# Redesigning an antibody against a DUF3820 family protein

A tryptophan on a helix was the landmark of this binding site, and side chains from both antibody chains gathered around it. It belonged to a bacterial DUF3820 family protein, the target of a designed antibody Fv. No experiments stand behind the structures or binding outcomes described here; all are predictions.

Target sequence: MSHDTFNPCIESFGDPGELLELATARMPFGKYQGSLLIDLPEPYVVWFANNGFPDGKLGMMLQTVHTIKVNGLEYLFEPLRKWKG

Starting design: VH: QVQLVQSGAEVKKPGASVKVSCKASGYSLTSSNTNWMRQAPGQGLEWMGWISAYLSKTTYADKFQGRVTFTLDTSISTAYMELSRLRSDDTAVYYCARMVPGESDGDLAKWGQGTLVTVSS VL: DVVMTQSPLSLPVTLGQPASISCRSSQSLVSSYDIIFLHWYLQKPGQSPQLLIYLVSERAWGVPDRFSGSGSGTDFTLKISRVEAEDVGVYYCMQDLQGLRTFGQGTKLEIK

The predicted pose of the binder on its target:
Amino acid sequence: MSHDTFNPCIESFGDPGELLELATARMPFGKYQGSLLIDLPEPYVVWFANNGFPDGKLGMMLQTVHTIKVNGLEYLFEPLRKWKG
Amino acid sequence: QVQLVQSGAEVKKPGASVKVSCKASGYSLTSSNTNWMRQAPGQGLEWMGWISAYLSKTTYADKFQGRVTFTLDTSISTAYMELSRLRSDDTAVYYCARMVPGESDGDLAKWGQGTLVTVSS
Amino acid sequence: DVVMTQSPLSLPVTLGQPASISCRSSQSLVSSYDIIFLHWYLQKPGQSPQLLIYLVSERAWGVPDRFSGSGSGTDFTLKISRVEAEDVGVYYCMQDLQGLRTFGQGTKLEIK
């Protein structure tokens, strides 16, 4: 059993440091300004996927959040949620 | 700064095809969907559909299904719309657009300048 | 198909006075999270359309606060608290429920 097959989403989206950064980033504008990106409602994130993502790092993080939500991978963030709160 | 620059005006005969280009700068086509709209002279806006490299998906409005094709060339940051079997009522200004809001003036939803396609005998 | 109906289609307004534009959808635009995909665009004379309001009430970047949007279900309103000369143009509502988009017919705002 390989760690690569154990955590395919984390492997796809980079190292654990990038996962932590994603878990702490907040939406800087719009209806959900101030909410954690991982806490955005799935329909809102899907709306970005259907319209396009912002440029730069925010857009890349929203793409990752979209992939996490549509594949049911939110459980990867539960340890970070418990620690923060 | 986000910018979409479209190809120049075209005059076509009924039955021909037209291919409109839309070159994007200031953002990646792989992170945004390219929407296509048209506006006949003196008329309102009509959505034709969109294409996404991110989703590997293309959606056409029912009215245009079977006559329109959207393609992307991400290597030159250019989207294309091709409309076939043109009729005189296809005379319109055609727009490409990025339709998602951003956090700054350089990241706002932007439309191309429009491409007039005139279909006449 | 969701049909969007705007009223009025023509709106002459005196400078400095308020304006109100109505948009009605043929079916509810409310999603499973009570998120409403209803947007407003302005097309100024000789220009491409520009985003004004998104998700019913969120002003796009750079849009003055004299513009406001409201509504739910099938009935939506765009308000301009004090019309200025630069507000002239055609206003369109647009729905984008489930990634399929339709525009209203447009409302032409003119200074009388």
């Amino acid at each position: 059993m390989s760690h690569d097959t154990f955590n395919p989403c984390i492997e796809s989206f980079g190292d654990p440091g990038e996962l932590l950064e994603l878990a702490t980033a907040r939406m800087p504008f719009g209806k959900y300004q101030g909410s954690l990106l991982i806490d955005l409602p799935e329909p809102y994130v899907v709306w970005f996927a259907n319209n396009g993502f912002p440029d730069g790092k925010l857009g890349m993080m929203l793409q990752t959040v979209h992939t996490i939500k549509v594949n049911g991978l939110e459980y990867l963030f539960e340890p970070l949620r418990k620690w923060k709160g | 700064q986000v910018q979409l620059v479209q190809s120049g005006a075209e005059v076509k005969k009924p039955g021909a095809s037209v291919k409109v280009s839309c070159k994007a700068s200031g953002y990646s086509l792989t992170s945004s969907n390219t929407n296509w709209m048209r506006q006949a002279p003196g008329q309102g806006l009509e959505w034709m559909g969109w294409i996404s490299a991110y989703l590997s998906k293309t959606t056409y409005a029912d009215k245009f299904q079977g006559r329109v094709t959207f393609t992307l060339d991400t290597s030159i940051s250019t989207a294309y719309m091709e409309l076939s079997r043109l009729r005189s009522d296809d005379t319109a200004v055609y727009y490409c657009a990025r339709m998602v809001p951003g956090e700054s003036d350089g990241d706002l939803a932007k439309w191309g300048q429009g491409t007039l396609v005139t279909v006449s005998s | 198909d969701v049909v969007m109906t705007q009223s009025p289609l023509s709106l002459p307004v005196t400078l400095g006075q308020p304006a109100s534009i109505s948009c009605r959808s043929s079916q509810s635009l409310v999603s499973s999270y009570d998120i409403i995909f209803l947007h407003w665009y302005l097309q100024k004379p000789g220009q491409s359309p520009q985003l004004l309001i998104y998700l019913v009430s969120e002003r796009a970047w750079g849009v003055p606060d004299r513009f406001s949007g409201s509504g739910s279900g099938t009935d939506f309103t765009l308000k301009i608290s004090r019309v200025e000369a630069e507000d002239v143009g055609v206003y369109y509502c647009m729905q984008d429920l489930q990634g399929l988009r339709t525009f209203g017919q447009g409302t032409k705002l003119e200074i009388k």

That tryptophan, target Trp47, met heavy Pro101 and light Phe37, His39, Leu55 and Asp96. The light chain also covered target Lys31, Pro43 and Tyr44, while the heavy chain followed the stretch from target Ala49 to Asp55 and reached Gln63 and His66.

Antibody residues are labelled heavy or light and numbered sequentially along each chain. Each mutant carried two substitutions and was compared with the parent, the best design at that point.

1. Heavy Ser31→Asp was paired with light His39→Val. The serine had shared a backbone hydrogen bond with target Phe53, and the histidine had rested against target Trp47. Benchmarked against the parent, the mutant ranked far lower for predicted binding. It gave no reliable pose, so its contacts could not explain the drop.

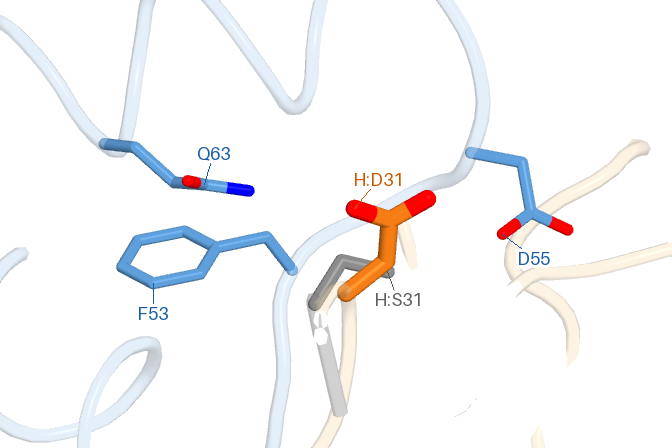
Heavy Ser31→Asp is overlaid on the parent's pose near target Phe53, Asp55 and Gln63, with the old side chain gray, the new one orange and target residues blue. Only one of the repeated predictions is pictured each time, with dashes for its possible hydrogen bonds; only those that persist from model to model count as bonds in the text.

2. Heavy Ser31→Asp, at the backbone link to target Phe53, came next with light Phe37→Met, which replaced a ring lying against target Pro43 and Trp47. Predicted affinity fell sharply, again without a dependable pose. An aspartate near target Asp55 may have been repelled in both mutants, but it was never tested alone.

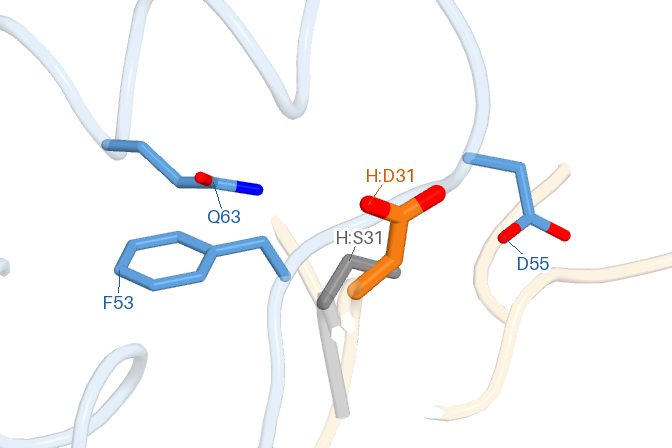
Heavy Ser31→Asp is placed on the parent's pose beside target Phe53, Asp55 and Gln63.

3. Heavy Asn33→Ser accompanied light Tyr33→Leu. The asparagine had hydrogen-bonded to the backbone of target Ala49, Asn50 and Asn51, and the tyrosine had covered target Pro41 and Pro43. Our model estimated that binding was about unchanged, and the parent stayed. Serine kept the bond to target Asn50, though light Arg101 lost its own. Leucine still covered both prolines, suggesting that this patch did not require an aromatic ring.

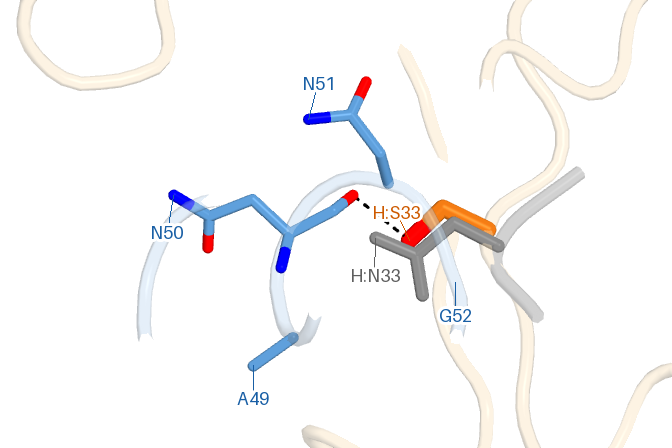
Heavy Asn33→Ser is shown with target Ala49, Asn50, Asn51 and Gly52.

4. Heavy Glu103→Asp shortened a side chain touching target Phe29, while light Ile35→Leu reshaped one among target Tyr32, Pro41, Pro43 and Tyr44. Predicted binding improved, and this mutant became the parent. Aspartate stayed against target Phe29, and leucine traded target Pro41 for Lys31. Both substitutions preserved chemical character, so a better fit was the likely reason, though neither could be credited alone.

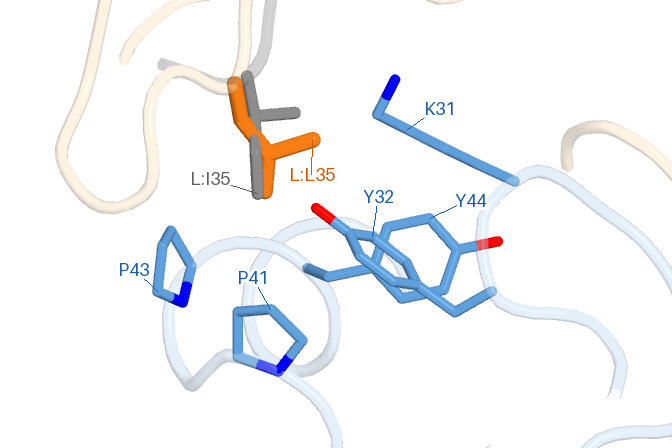
Light Ile35→Leu is shown among target Lys31, Tyr32, Pro41, Pro43 and Tyr44.

5. Light Ser31→Tyr was combined with light Tyr33→Asp. The serine had only grazed target Pro43, whereas the old tyrosine had lain across target Pro41 and Pro43. The mutant ranked about level with the parent for predicted binding and was not kept. Aspartate made no lasting contact, light Phe37 left target Pro43, and heavy Ser31 lost a hydrogen bond to target Asp55. The new tyrosine settled on target Pro43, perhaps compensating.

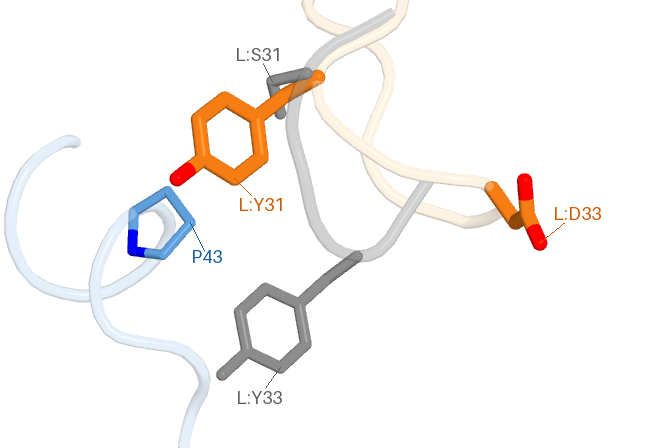
Light Tyr33→Asp and Ser31→Tyr are shown near target Pro43, with the parent overlaid on the new pose.

6. Heavy Ser104→Trp enlarged a residue that had brushed target Phe29, and light His39→Lys replaced a neighbor of target Trp47. Computed affinity decreased. The antibody adopted a different pose, with the new tryptophan touching target Pro43, Val46, Trp47 and Asn50 and hydrogen-bonding to the proline's backbone. Lysine found no stable partner. The added contacts apparently did not repay the loss of the original arrangement.

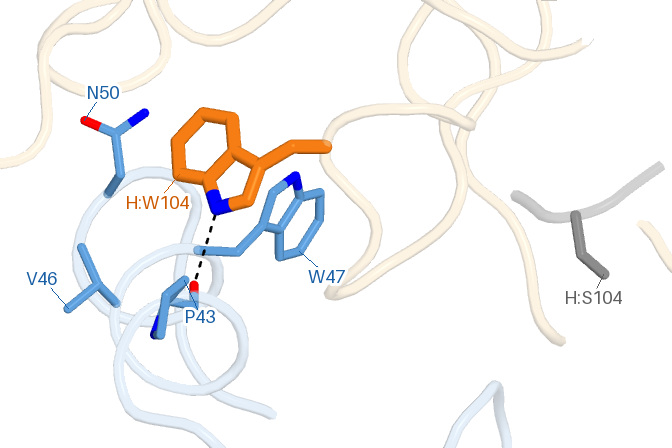
Heavy Ser104→Trp is shown with target Pro43, Val46, Trp47 and Asn50, with the parent overlaid on the new pose.

7. Heavy Met99→Lys and heavy Val100→Phe changed adjacent CDR-H3 residues. Methionine had lightly touched target Asn51, and valine had nestled against target Phe48, Asn51 and Gly52. Our model estimated that the pair greatly diminished binding. No trustworthy pose emerged, so crowding by the ring or burial of the charge remained guesses.

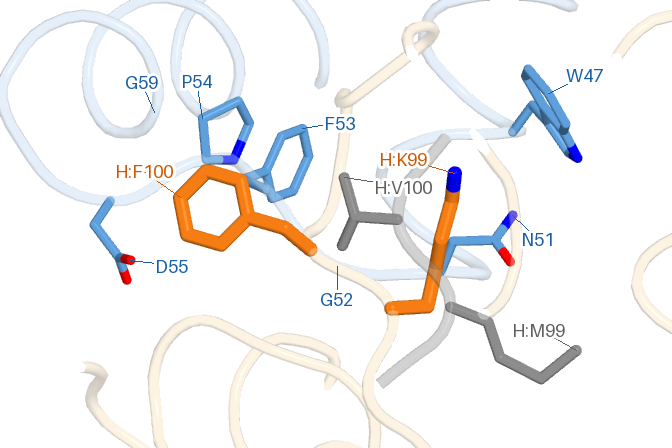
Heavy Val100→Phe and Met99→Lys are overlaid on the parent's pose near target Trp47 and Asn51 through Asp55.

8. Heavy Tyr54→Asp came with light Asp96→Glu. The tyrosine had leaned on target Phe53, Gln63 and His66, hydrogen-bonding to the last, and the aspartate had hydrogen-bonded to target Trp47. Binding, as predicted, was much reduced. Glutamate kept that bond and added packing on target Trp47, but heavy Asp54 held no consistent contact. The missing aromatic ring was the likelier cause.

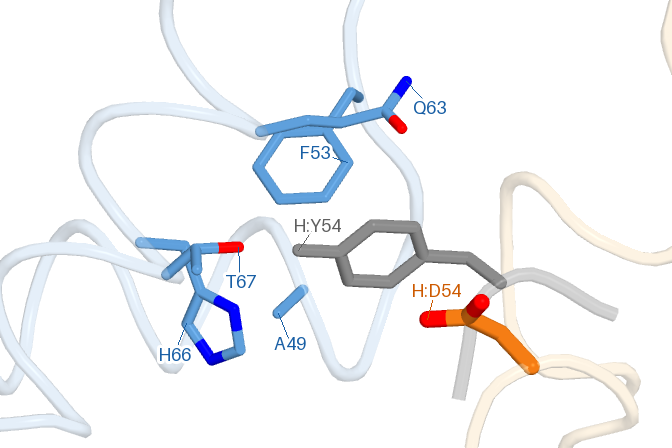
Heavy Tyr54→Asp is shown with target Ala49, Phe53, Gln63, His66 and Thr67.

9. Heavy Tyr54→Asn and light Tyr54→Asn replaced two rings, the first against target Phe53, Gln63 and His66, the second a framework residue against target Trp47. Compared with the parent, the mutant ranked lower for predicted binding. The heavy asparagine disengaged, and the light one scarcely reached the tryptophan. Small amides probably could not supply the same packing surface.

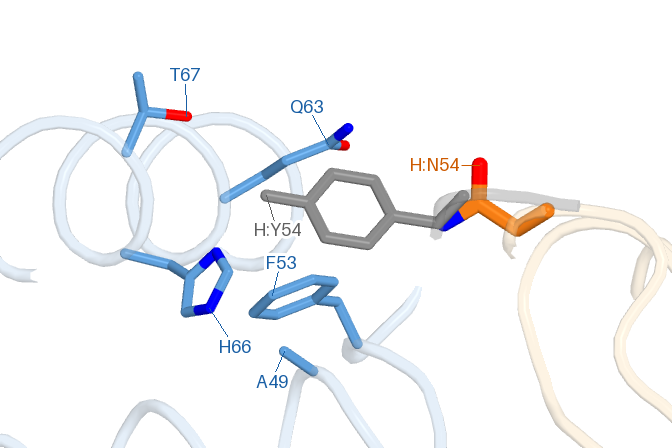
Heavy Tyr54→Asn is shown near target Ala49, Phe53, Gln63, His66 and Thr67.

10. Heavy Ser52→Ala changed a residue with no regular target contact, while heavy Tyr54→Ala removed the ring beside target Phe53, Gln63 and His66. Predicted affinity dropped steeply. Neither alanine engaged the target. Acidic, polar and small nonpolar replacements had now all lost this patch, pointing to the tyrosine's reach and packing, although each came with a second substitution.

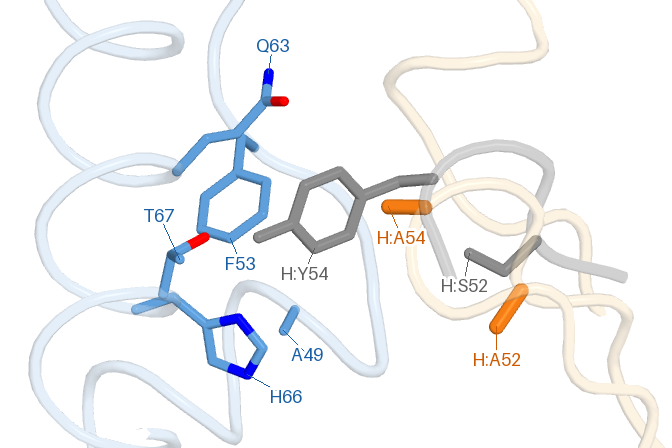
Heavy Tyr54→Ala and Ser52→Ala are shown with target Ala49, Phe53, Gln63, His66 and Thr67.

11. Heavy Asn33→Asp was paired with heavy Leu108→Met. The asparagine had bonded to the backbone of target Asn50 and touched Asn51, and the leucine had sat against target Pro54. Our model estimated far weaker binding and could not place the antibody with confidence. Asparagine and serine side chains can donate a hydrogen bond to a backbone carbonyl, whereas aspartate's normally cannot. That might explain the contrast with mutant 3, though the methionine could also have contributed.

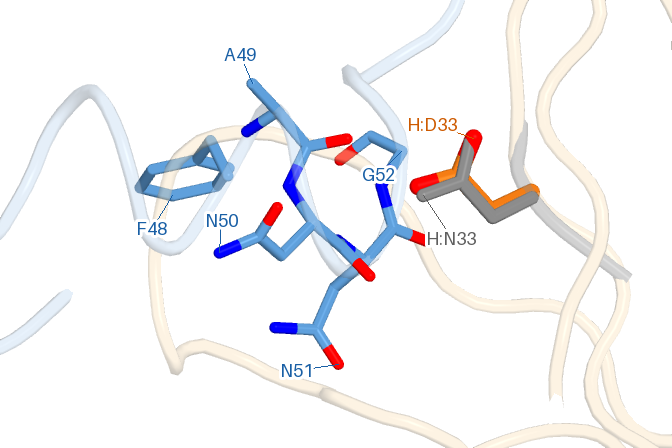
Heavy Asn33→Asp is overlaid on the parent's pose beside target Phe48 through Gly52.

12. Heavy Leu108→Ile moved the branch point of a side chain resting on target Pro54, and light Ser32→Arg lengthened one that had skimmed target Pro43. Modelled binding was reduced. Arginine lay against target Pro43, and heavy Val100 picked up target Phe53 and Pro54. However, isoleucine lost its hold on the target, and heavy Ser31 lost its bond to target Asp55. These losses may have outweighed the gains.

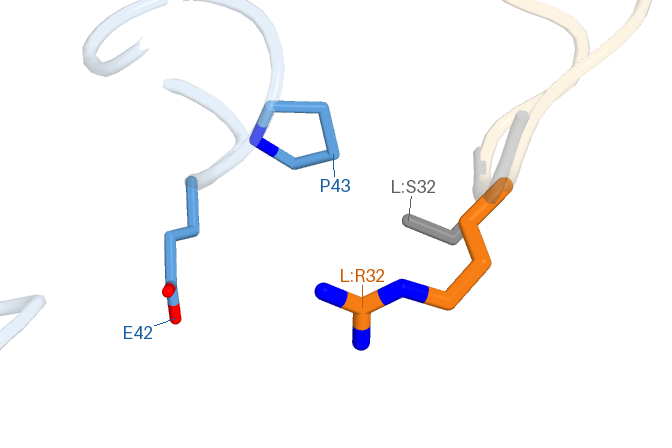
Light Ser32→Arg is shown beside target Glu42 and Pro43.

13. Heavy Pro101→Val and light Glu58→Asp altered residues that had touched target Trp47 and Lys31, respectively. The mutant ranked above the parent for predicted binding and replaced it. Valine reached both target Trp47 and Phe48. Aspartate contacted target Gly30 and formed a salt bridge with Lys31 and a hydrogen bond to its backbone. Nearby, heavy Val100 traded target Phe48 for Phe53, and heavy Asp107 engaged target Pro54 and the Asp55 backbone. Together these gains plausibly outweighed the links lost from heavy Ser31 to target Asp55 and from light Phe37 to target Pro43.

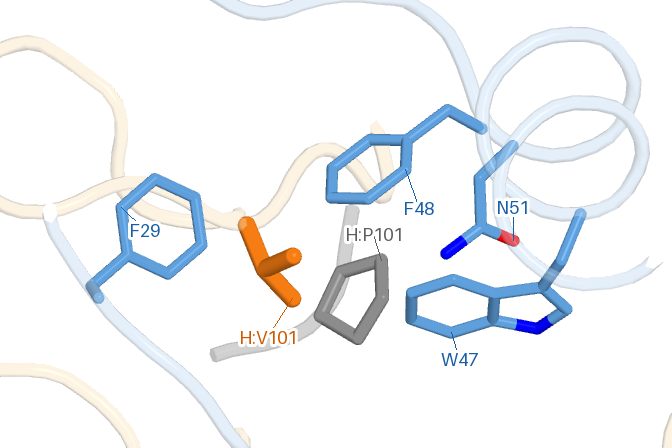
Heavy Pro101→Val is shown with target Phe29, Trp47, Phe48 and Asn51.

14. Heavy Met99→Gly removed a side chain with only a glancing contact to target Asn51, and heavy Val100→Thr added polarity where valine had met target Gly52, Phe53 and Pro54. Computed affinity decreased greatly. Glycine just brushed target Asn51, and threonine only grazed target Trp47 and Asn51. Heavy Asp107 lost its contacts, although light Leu55 gained target Lys31. A more flexible, less hydrophobic loop probably seated poorly.

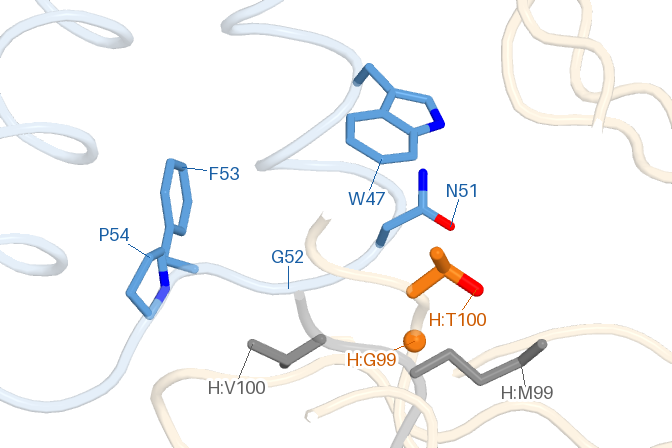
Heavy Val100→Thr and Met99→Gly are shown with target Trp47 and Asn51 through Pro54.

15. Heavy Ser31→Thr accompanied light Val56→Asn. By now the serine only just reached target Phe53, and the valine had no persistent target contact. Our model estimated that the pair boosted binding, and both were kept. Threonine restored the backbone hydrogen bond with target Phe53, perhaps because its branched side chain steadied the loop. The new asparagine stayed clear of the target, while heavy Asn33 lost packing and light Arg101 a hydrogen bond at target Asn51, so the contacts explained the gain only partly.

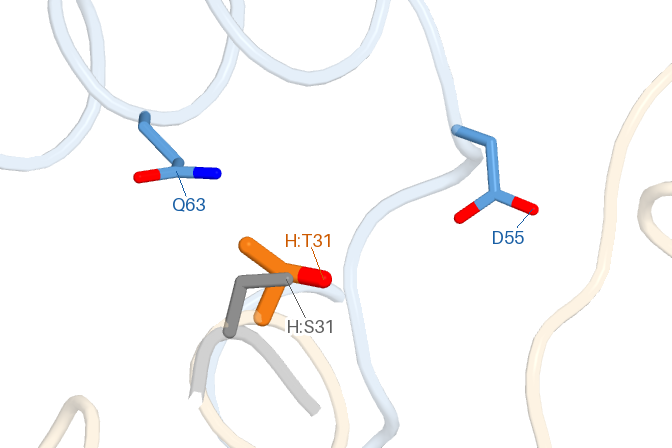
Heavy Ser31→Thr is shown near target Asp55 and Gln63.

Mutant 15 was the best design overall, with a confidently modelled interface and predicted binding far better than the start's. It carried heavy Ser31→Thr, Pro101→Val and Glu103→Asp, plus light Ile35→Leu, Val56→Asn and Glu58→Asp.

Final design: VH: QVQLVQSGAEVKKPGASVKVSCKASGYSLTTSNTNWMRQAPGQGLEWMGWISAYLSKTTYADKFQGRVTFTLDTSISTAYMELSRLRSDDTAVYYCARMVVGDSDGDLAKWGQGTLVTVSS VL: DVVMTQSPLSLPVTLGQPASISCRSSQSLVSSYDLIFLHWYLQKPGQSPQLLIYLNSDRAWGVPDRFSGSGSGTDFTLKISRVEAEDVGVYYCMQDLQGLRTFGQGTKLEIK

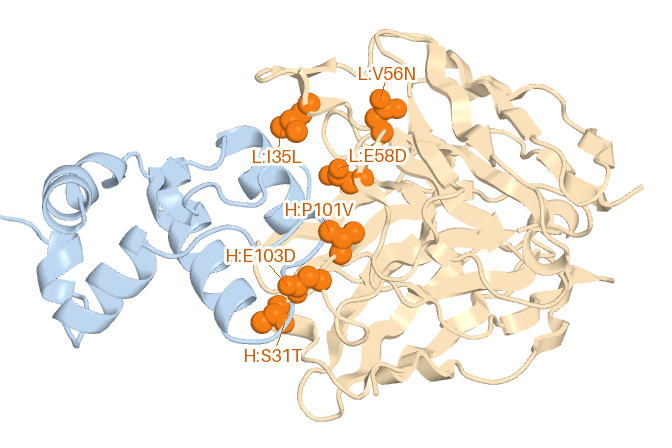
The final complex is shown with the target pale blue, the antibody pale orange and side chains that differ from the start as orange spheres.

The predictions favored enclosing target Trp47 with heavy Val101 and light Phe37, His39, Tyr54 and Leu55, plus a hydrogen bond from light Asp96. On the heavy chain, they favored tyrosine at 54 against target Phe53, Gln63 and His66, a compact hydrophobic residue at 100, a hydrogen-bond donor at 33 and a small neutral residue such as threonine at 31. On the light chain, they favored leucine at 35 near target Pro43 and Tyr44, and a short acid at 58 facing target Lys31. Light position 33 appeared more tolerant.

Because substitutions came in pairs, these preferences remained inferences. The predictions argued against aspartate at heavy 31 or 33, small residues at heavy 54, bulk or polarity at heavy 100, and replacing heavy Met99, heavy Leu108 or light His39. Every predicted gain came from side chains close in size to those they replaced.